# Fitting a helical minibinder to a bacterial ribonuclease HI family protein

A protein surface where helices meet a β-strand poses a mixed chemical problem. Hydrophobic side chains lie among hydroxyls, charges and stretches of backbone, and a partner must fit their shape while compensating for any water it strips from polar groups. The target here, a bacterial ribonuclease HI family protein, presented such a surface to a 92-residue minibinder.

Target sequence: MRVLKIYLDGASSGNPGEAGYGFLIKDEKDNILAGKSGYIGRTTCNVAEYTALILALQEARKFNPDLVEIYTDSQLIVEQISGRYKVNSRSLKALHQKALSLLSDFTSFTVKRIPRSQNKEADKLATSAIKGHRKKVKGEVRDDPHKRR

Starting binder: SNETPKEREIRERKMRAERKLKKIHRRVKKAEDEDLKFRLVKLIMVFNDIMHENDLKKLAKLEKKFKRVLKKLRKAVRKVEKAKGIKGEPDD

A model of the two together, with the target as the first chain:
């Protein structure tokens, strides 16, 4: 029986704002099997959270797990995936449907909320992706030859 | 290590639920229908509750729910298979 533990987070600098995602996939012994982060663009925190979930599930599929344990600090994701909360936003509805489709590929999964203090690795990945994008944009403007006096 | 007769019974019942889930999971995947995927997720969530339950009375209640959800899903799968011309499989 192969069990994967997924820790994921989405971050945004506003609602909407510059957003990033981050996730880690670990085995039962907490060895890191995969990890990824990236800049999303300008969007809401909830969209960033769903983006992190979708991308993490796509990566986890590659391991053909028997059970996927998903950990997030987003109460919204946990409740919407469980069916306890309605999905009213058009943008979130599409992401929710995509997440359910990906989850249907696994024999078993759990989605649990954890405190932010227990999700610091995923949070750092998401926020670092935003910071990395800002540095890249700054560097491109600084190298503009038309900035001379 | 030696499991008790109660522990063996629980494990065997969980294995039977898993076998049924894996079979319907394959049929849903082959059918490529989004509504069936949503219904499958509901069954998976009940299955997860079964896997974490060790009280015989509570397990029996969850198994009854699993059977009911599975029966509805099997019916929906057969309908989609007929509509798409996919060769059906026996439920077991």
């Amino acid at each position: 029986m192969r069990v994967l533990k997924i820790y994921l987070d989405g971050a945004s600098s506003g609602n909407p704002g510059e957003a990033g995602y981050g996730f880690l996939i670990k085995d039962e012994k907490d060895n890191i099997l995969a990890g990824k982060s990236g800049y999303i663009g300008r969007t809401t925190c909830n969209v960033a959270e769903y983006t992190a979930l979708i991308l993490a599930l796509q990566e986890a599929r590659k391991f053909n797990p028997d059970l996927v344990e998903i950990y997030t600090d987003s109460q919204l994701i946990v409740e919407q995936i469980s069916g306890r909360y309605k999905v009213n936003s058009r943008s979130l509805k599409a992401l929710h449907q995509k997440a359910l489709s990906l989850l249907s590929d696994f024999t078993s999964f759990t989605v649990k909320r954890i405190p932010r203090s227990q999700n610091k690795e995923a949070d750092k990945l998401a926020t670092s992706a935003i910071k990395g994008h800002r540095k890249k944009v700054k560097g491109e403007v600084r190298d503009d030859p038309h900035k001379r006096r | 290590s030696n499991e008790t007769p109660k522990e063996r019974e629980i494990r065997e019942r969980k294995m039977r639920a898993e076998r049924k889930l894996k079979k319907i999971h394959r049929r849903v995947k082959k059918a490529e229908d989004e509504d069936l995927k949503f219904r499958l997720v509901k069954l998976i969530m009940v299955f997860n509750d079964i896997m974490h339950e060790n009280d015989l009375k509570k397990l029996a209640k969850l198994e009854k729910k699993f059977k009911r959800v599975l029966k509805k899903l099997r019916k929906a799968v057969r309908k989609v298979e007929k509509a798409k011309g996919i060769k059906g499989e026996p439920d077991d």

All structures and binding outcomes came from a prediction model's assessment of each variant, not from measurement. A script chose the changes, and each round was built on and compared with the current lead, the best design up to that point. The first lead was the starting binder, which the model could not place reliably on the target.

## The faces of the binder's two helices

Round 1 changed H to Y at position 25 in helix 1, along with K to S at position 37 and V to F at position 41 in helix 2. The combination was predicted to be damaging and was dropped. Neither design had a dependable placement, so no contacts could explain the result.

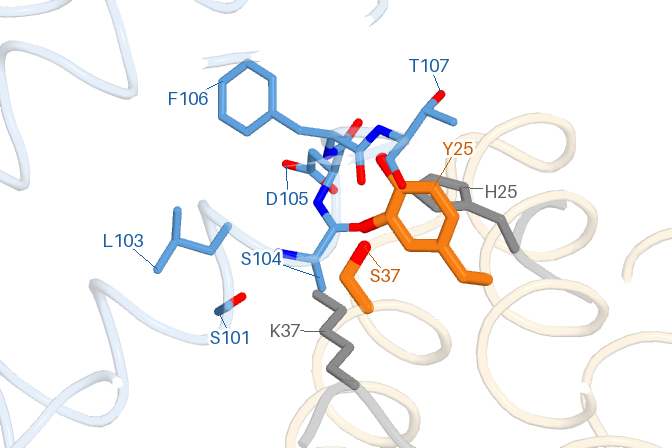
H to Y at position 25 and K to S at position 37 near target S104, D105 and T107, with old side chains gray, new ones orange and target residues blue. In every panel, a dashed line is a polar contact in that particular model; the discussion ignores those that don't recur across predictions.

Round 2 changed E to Y at position 18 and K to Q at position 29 in helix 1, and N to S at position 48 in helix 2. By the model, this variant was more likely to bind, and it became the current lead.

The binder now had a defined position. Its Y18 rested against target T107, Q29 hydrogen-bonded to the backbone of target S104, and S48 hydrogen-bonded to target S108 and the backbone of F109. Each new residue reached the target, but because they arrived together, none could be credited alone.

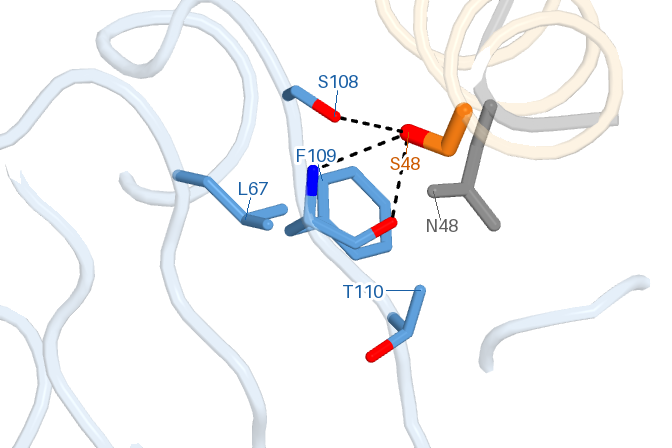
N to S at position 48, with target L67, S108, F109 and T110.

In round 3, H to N at position 52 in helix 2 was predicted to be tolerated, with no clear gain, and the lead kept H52. The histidine had only grazed target L67 and T110, and the asparagine only grazed T110. Probably neither was engaged enough for its chemistry to matter.

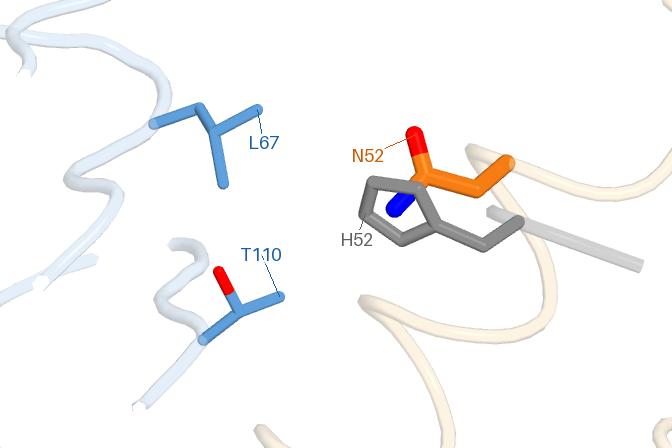
H to N at position 52, with target L67 and T110.

## Around the end of a target helix

Round 4 changed I to K at position 44 in helix 2, making the binder far more likely to bind, by the model. K44 was carried forward.

The isoleucine had lain against target S104, S108 and F109. The lysine kept contact with F109 and hydrogen-bonded to the backbone of target L103, S104 and F106, where a helix gives way to a loop. Carbonyl oxygens at a helix's C-terminal end lack their usual helical partners, so lysine's ammonium group plausibly capped them while its hydrocarbon stem covered F109.

Contacts shifted elsewhere too. Binder Y18 gained target M1 and S108, and binder L21 gained S108. Meanwhile binder H25 lost a hydrogen bond to the target's S104 backbone, and binder V41 left target L100. One substitution had apparently reseated both helices.

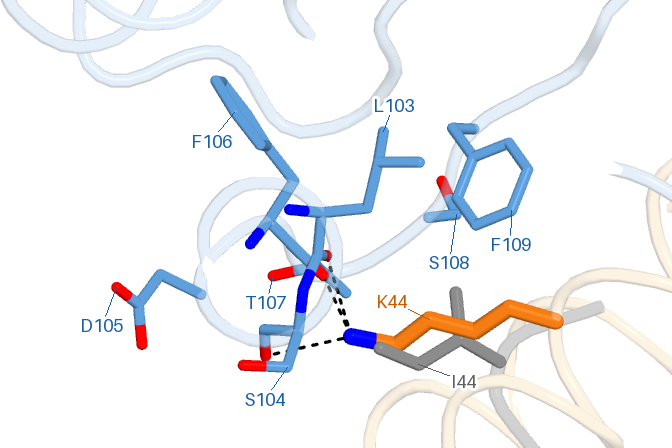
I to K at position 44, with target L103, S104, F106 and F109.

Round 5, K to F at position 37 in helix 2, was predicted to be severely damaging and was discarded. The lysine had brushed target S104 and D105, while the phenylalanine brushed only S104. Losing a positive charge near the acidic D105 may have mattered, but such faint contacts did not explain so large a decline.

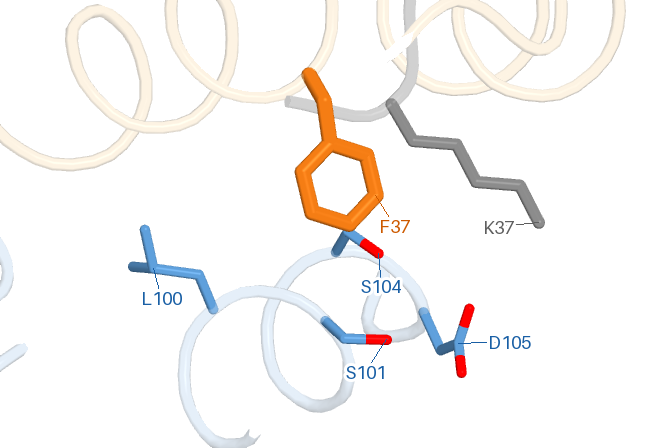
K to F at position 37, with target L100, S101, S104 and D105.

## The target strand and the patch beside it

Round 6 combined H to R at position 25, M to Q at position 45 and H to F at position 52. The model judged the variant far less likely to bind, and the lead stood.

In the lead, binder H25 lay against target D105 and T107. On helix 2, M45 covered target I81, S82 and G83, and H52 met target T110 and K112. With all three altered, the binder could no longer be placed with confidence, and the loss could not be assigned to any one change.

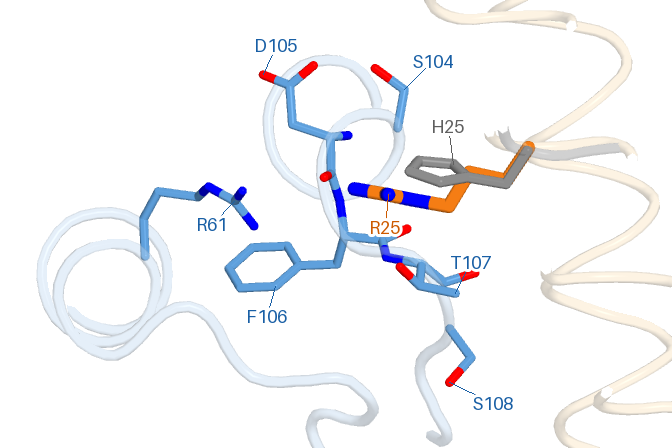
H to R at position 25, with the variant laid onto the earlier design's pose near target R61, D105 and T107.

Round 7 changed L to M at position 21 in helix 1, M to Y at position 45 and H to V at position 52. This set was predicted to be strongly damaging and was not kept.

Binder L21 had sat against target S108, whereas M21 only skimmed T107 and S108. Y45 still covered target I81, S82 and G83, but the short V52 found no steady partner, and binder V41 lost target S104. The interface seemed to have loosened in several places, although each change's share was unknown.

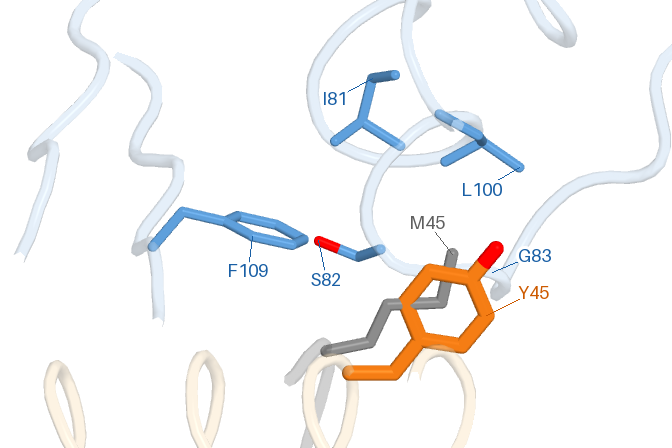
M to Y at position 45, with target I81, S82, G83, L100 and F109.

Round 8 again changed H to N at position 52. This time it was predicted to be advantageous, and N52 joined the current lead.

The histidine had been leaning on target T110 and K112. The asparagine retained K112 and hydrogen-bonded to the backbone of target V111, while binder S48 gained contact with target F109. An amide can both donate and accept hydrogen bonds, which suits exposed strand backbone. The leads in rounds 3 and 8 differed only at position 44, so K44 had probably brought position 52 within useful reach. A neutral change can be worth repeating once its surroundings have moved.

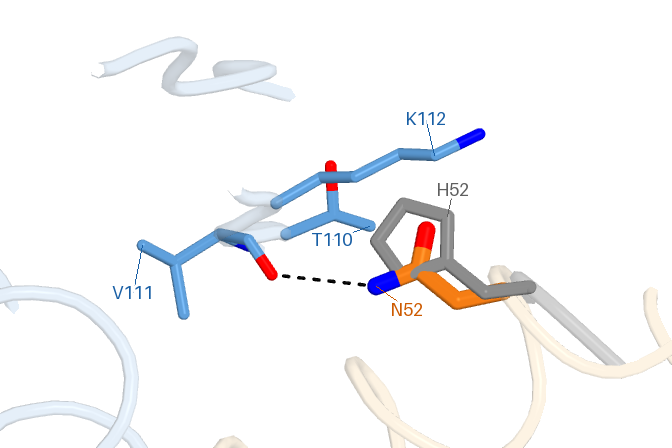
H to N at position 52, with target T110, V111 and K112.

Round 9 tested M to Y at position 45 alone. The variant was less likely to bind, by the model, so M45 stayed. In this lead, methionine reached target L100 as well as I81, S82 and G83. Tyrosine kept the latter residues but missed L100, and binder S48 lost target F109. A flexible thioether chain may have followed this uneven patch better than a rigid ring could.

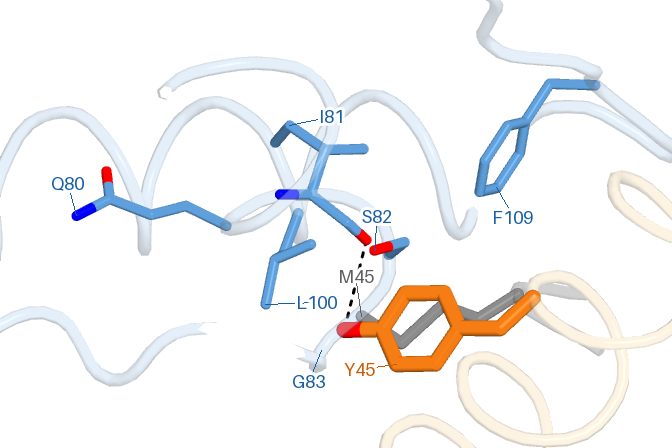
M to Y at position 45, with target Q80, I81, S82, G83 and L100.

In round 10, S to E at position 48 was predicted to be highly damaging and was rejected. The serine had nestled against target F109 and T110 and by now hydrogen-bonded to the backbone of V111. With glutamate, the model found no reliable arrangement for the complex. A longer, charged side chain was probably hard to accommodate so close to the strand.

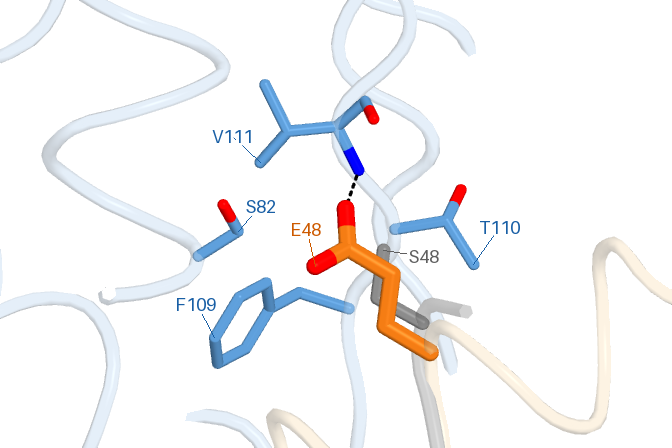
S to E at position 48, with target S82, F109, T110 and V111.

## Along helix 1

Round 11 changed Q to R at position 29 and left predicted binding about the same, so Q29 remained. The glutamine, hydrogen-bonded in round 2, now made only glancing contact with target D105. The arginine lay near target R61, another positive charge. Any repulsion may have been softened by water at the rim of the interface.

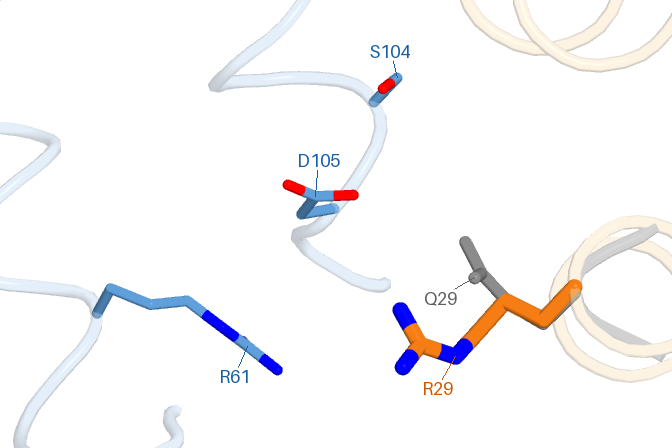
Q to R at position 29, with target R61, S104 and D105.

Round 12, Y to F at position 18, was predicted to be tolerated, and the lead kept its tyrosine. Y18 had contacted target M1, T107 and S108, and F18 retained M1 and S108. This suggested that the hydroxyl and the T107 contact added little. Whether the ring itself was needed went untested.

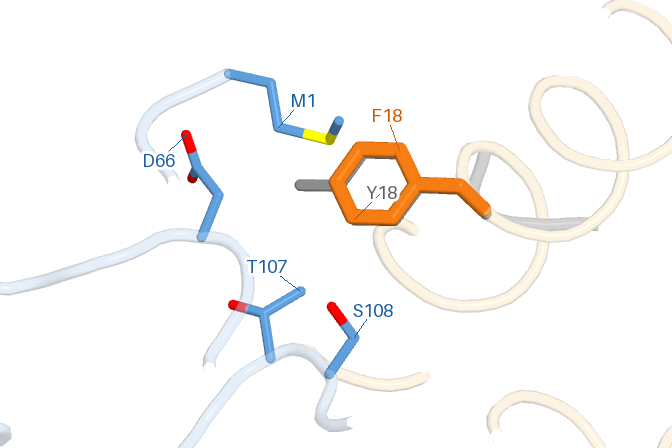
Y to F at position 18, with target M1, D66, T107 and S108.

## Along helix 2

Round 13 changed S to T at position 48. By the model, binding became far less likely, and S48 was retained.

Threonine preserved the hydrogen bond to the target's V111 backbone and the contact with T110, but lost F109. A new contact between binder M15 and target M1 did not compensate. Threonine is only a methyl group larger than serine, so this result, together with the glutamate result, suggested a tight space in which a hydroxyl alone was not enough.

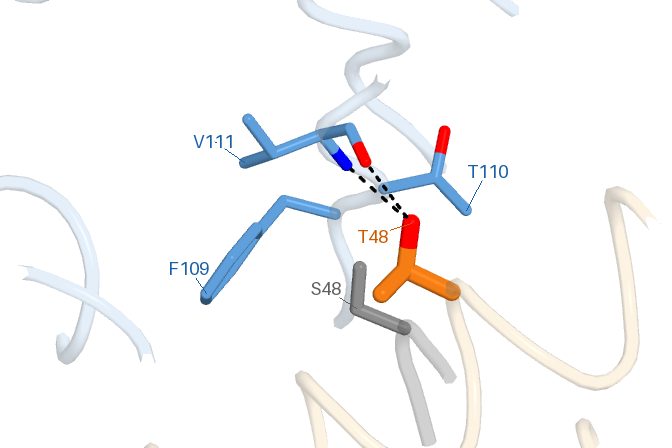
S to T at position 48, with target F109, T110 and V111.

In round 14, K to Y at position 44 was predicted to be very damaging, and the lead was unchanged. The lysine had been hydrogen-bonding to the backbone of target S104 and F106 while lying across F109. The tyrosine variant had no trustworthy placement. Like isoleucine, tyrosine lacks a flexible, positively charged tip, which supported the idea that lysine capped the target helix.

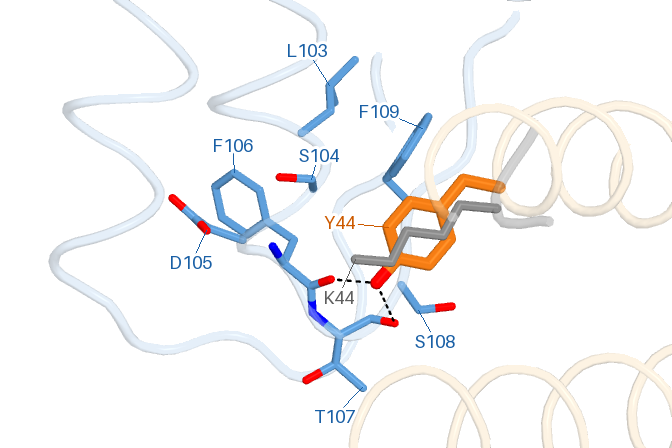
K to Y at position 44, with target L103, S104, F106 and F109.

Round 15 changed K to R at position 37, and the model rated the variant about as likely to bind as the lead, which kept K37. Where lysine had only brushed the target, arginine formed a hydrogen bond to S104 and a salt bridge with D105. Exposed polar contacts compete with water and often bring little net gain. Taken with round 5, this suggested that positive charge mattered more here than particular bonds.

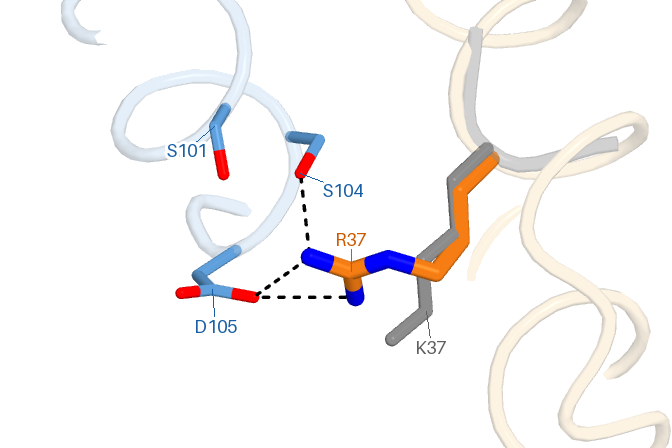
K to R at position 37, with target S101, S104 and D105.

## The interface as a whole

The best design was the lead from round 8, which the model found far more likely to bind than the start and placed with confidence. It carried E to Y at position 18, K to Q at position 29, I to K at position 44, N to S at position 48 and H to N at position 52.

Final binder: SNETPKEREIRERKMRAYRKLKKIHRRVQKAEDEDLKFRLVKLKMVFSDIMNENDLKKLAKLEKKFKRVLKKLRKAVRKVEKAKGIKGEPDD

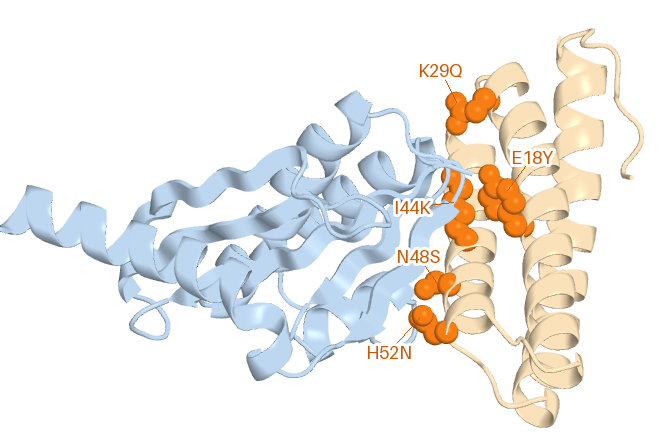
The whole final complex, with the target pale blue, the binder pale orange and side chains that differ from the start as orange spheres.

The predictions favored an interface carried by binder positions 44, 45, 48 and 52 on helix 2. They preferred lysine at 44 for the backbone at the target's helix end, and flexible, hydrophobic methionine at 45 for the patch around target I81 and L100. Along the strand, they favored a small serine at 48 and, with K44 present, asparagine at 52, both bonding to the backbone of target V111.

Around that core, either lysine or arginine suited binder position 37, tyrosine or phenylalanine suited 18, and glutamine or arginine suited 29. Binder L21, K22, H25, V41, F47 and M51 added packing, and D49 formed a salt bridge with target R84, but none of these was changed alone. The substitutions to avoid, by the model, were phenylalanine at 37, isoleucine or tyrosine at 44, tyrosine at 45, and larger side chains at 48, where even threonine was strongly disfavored.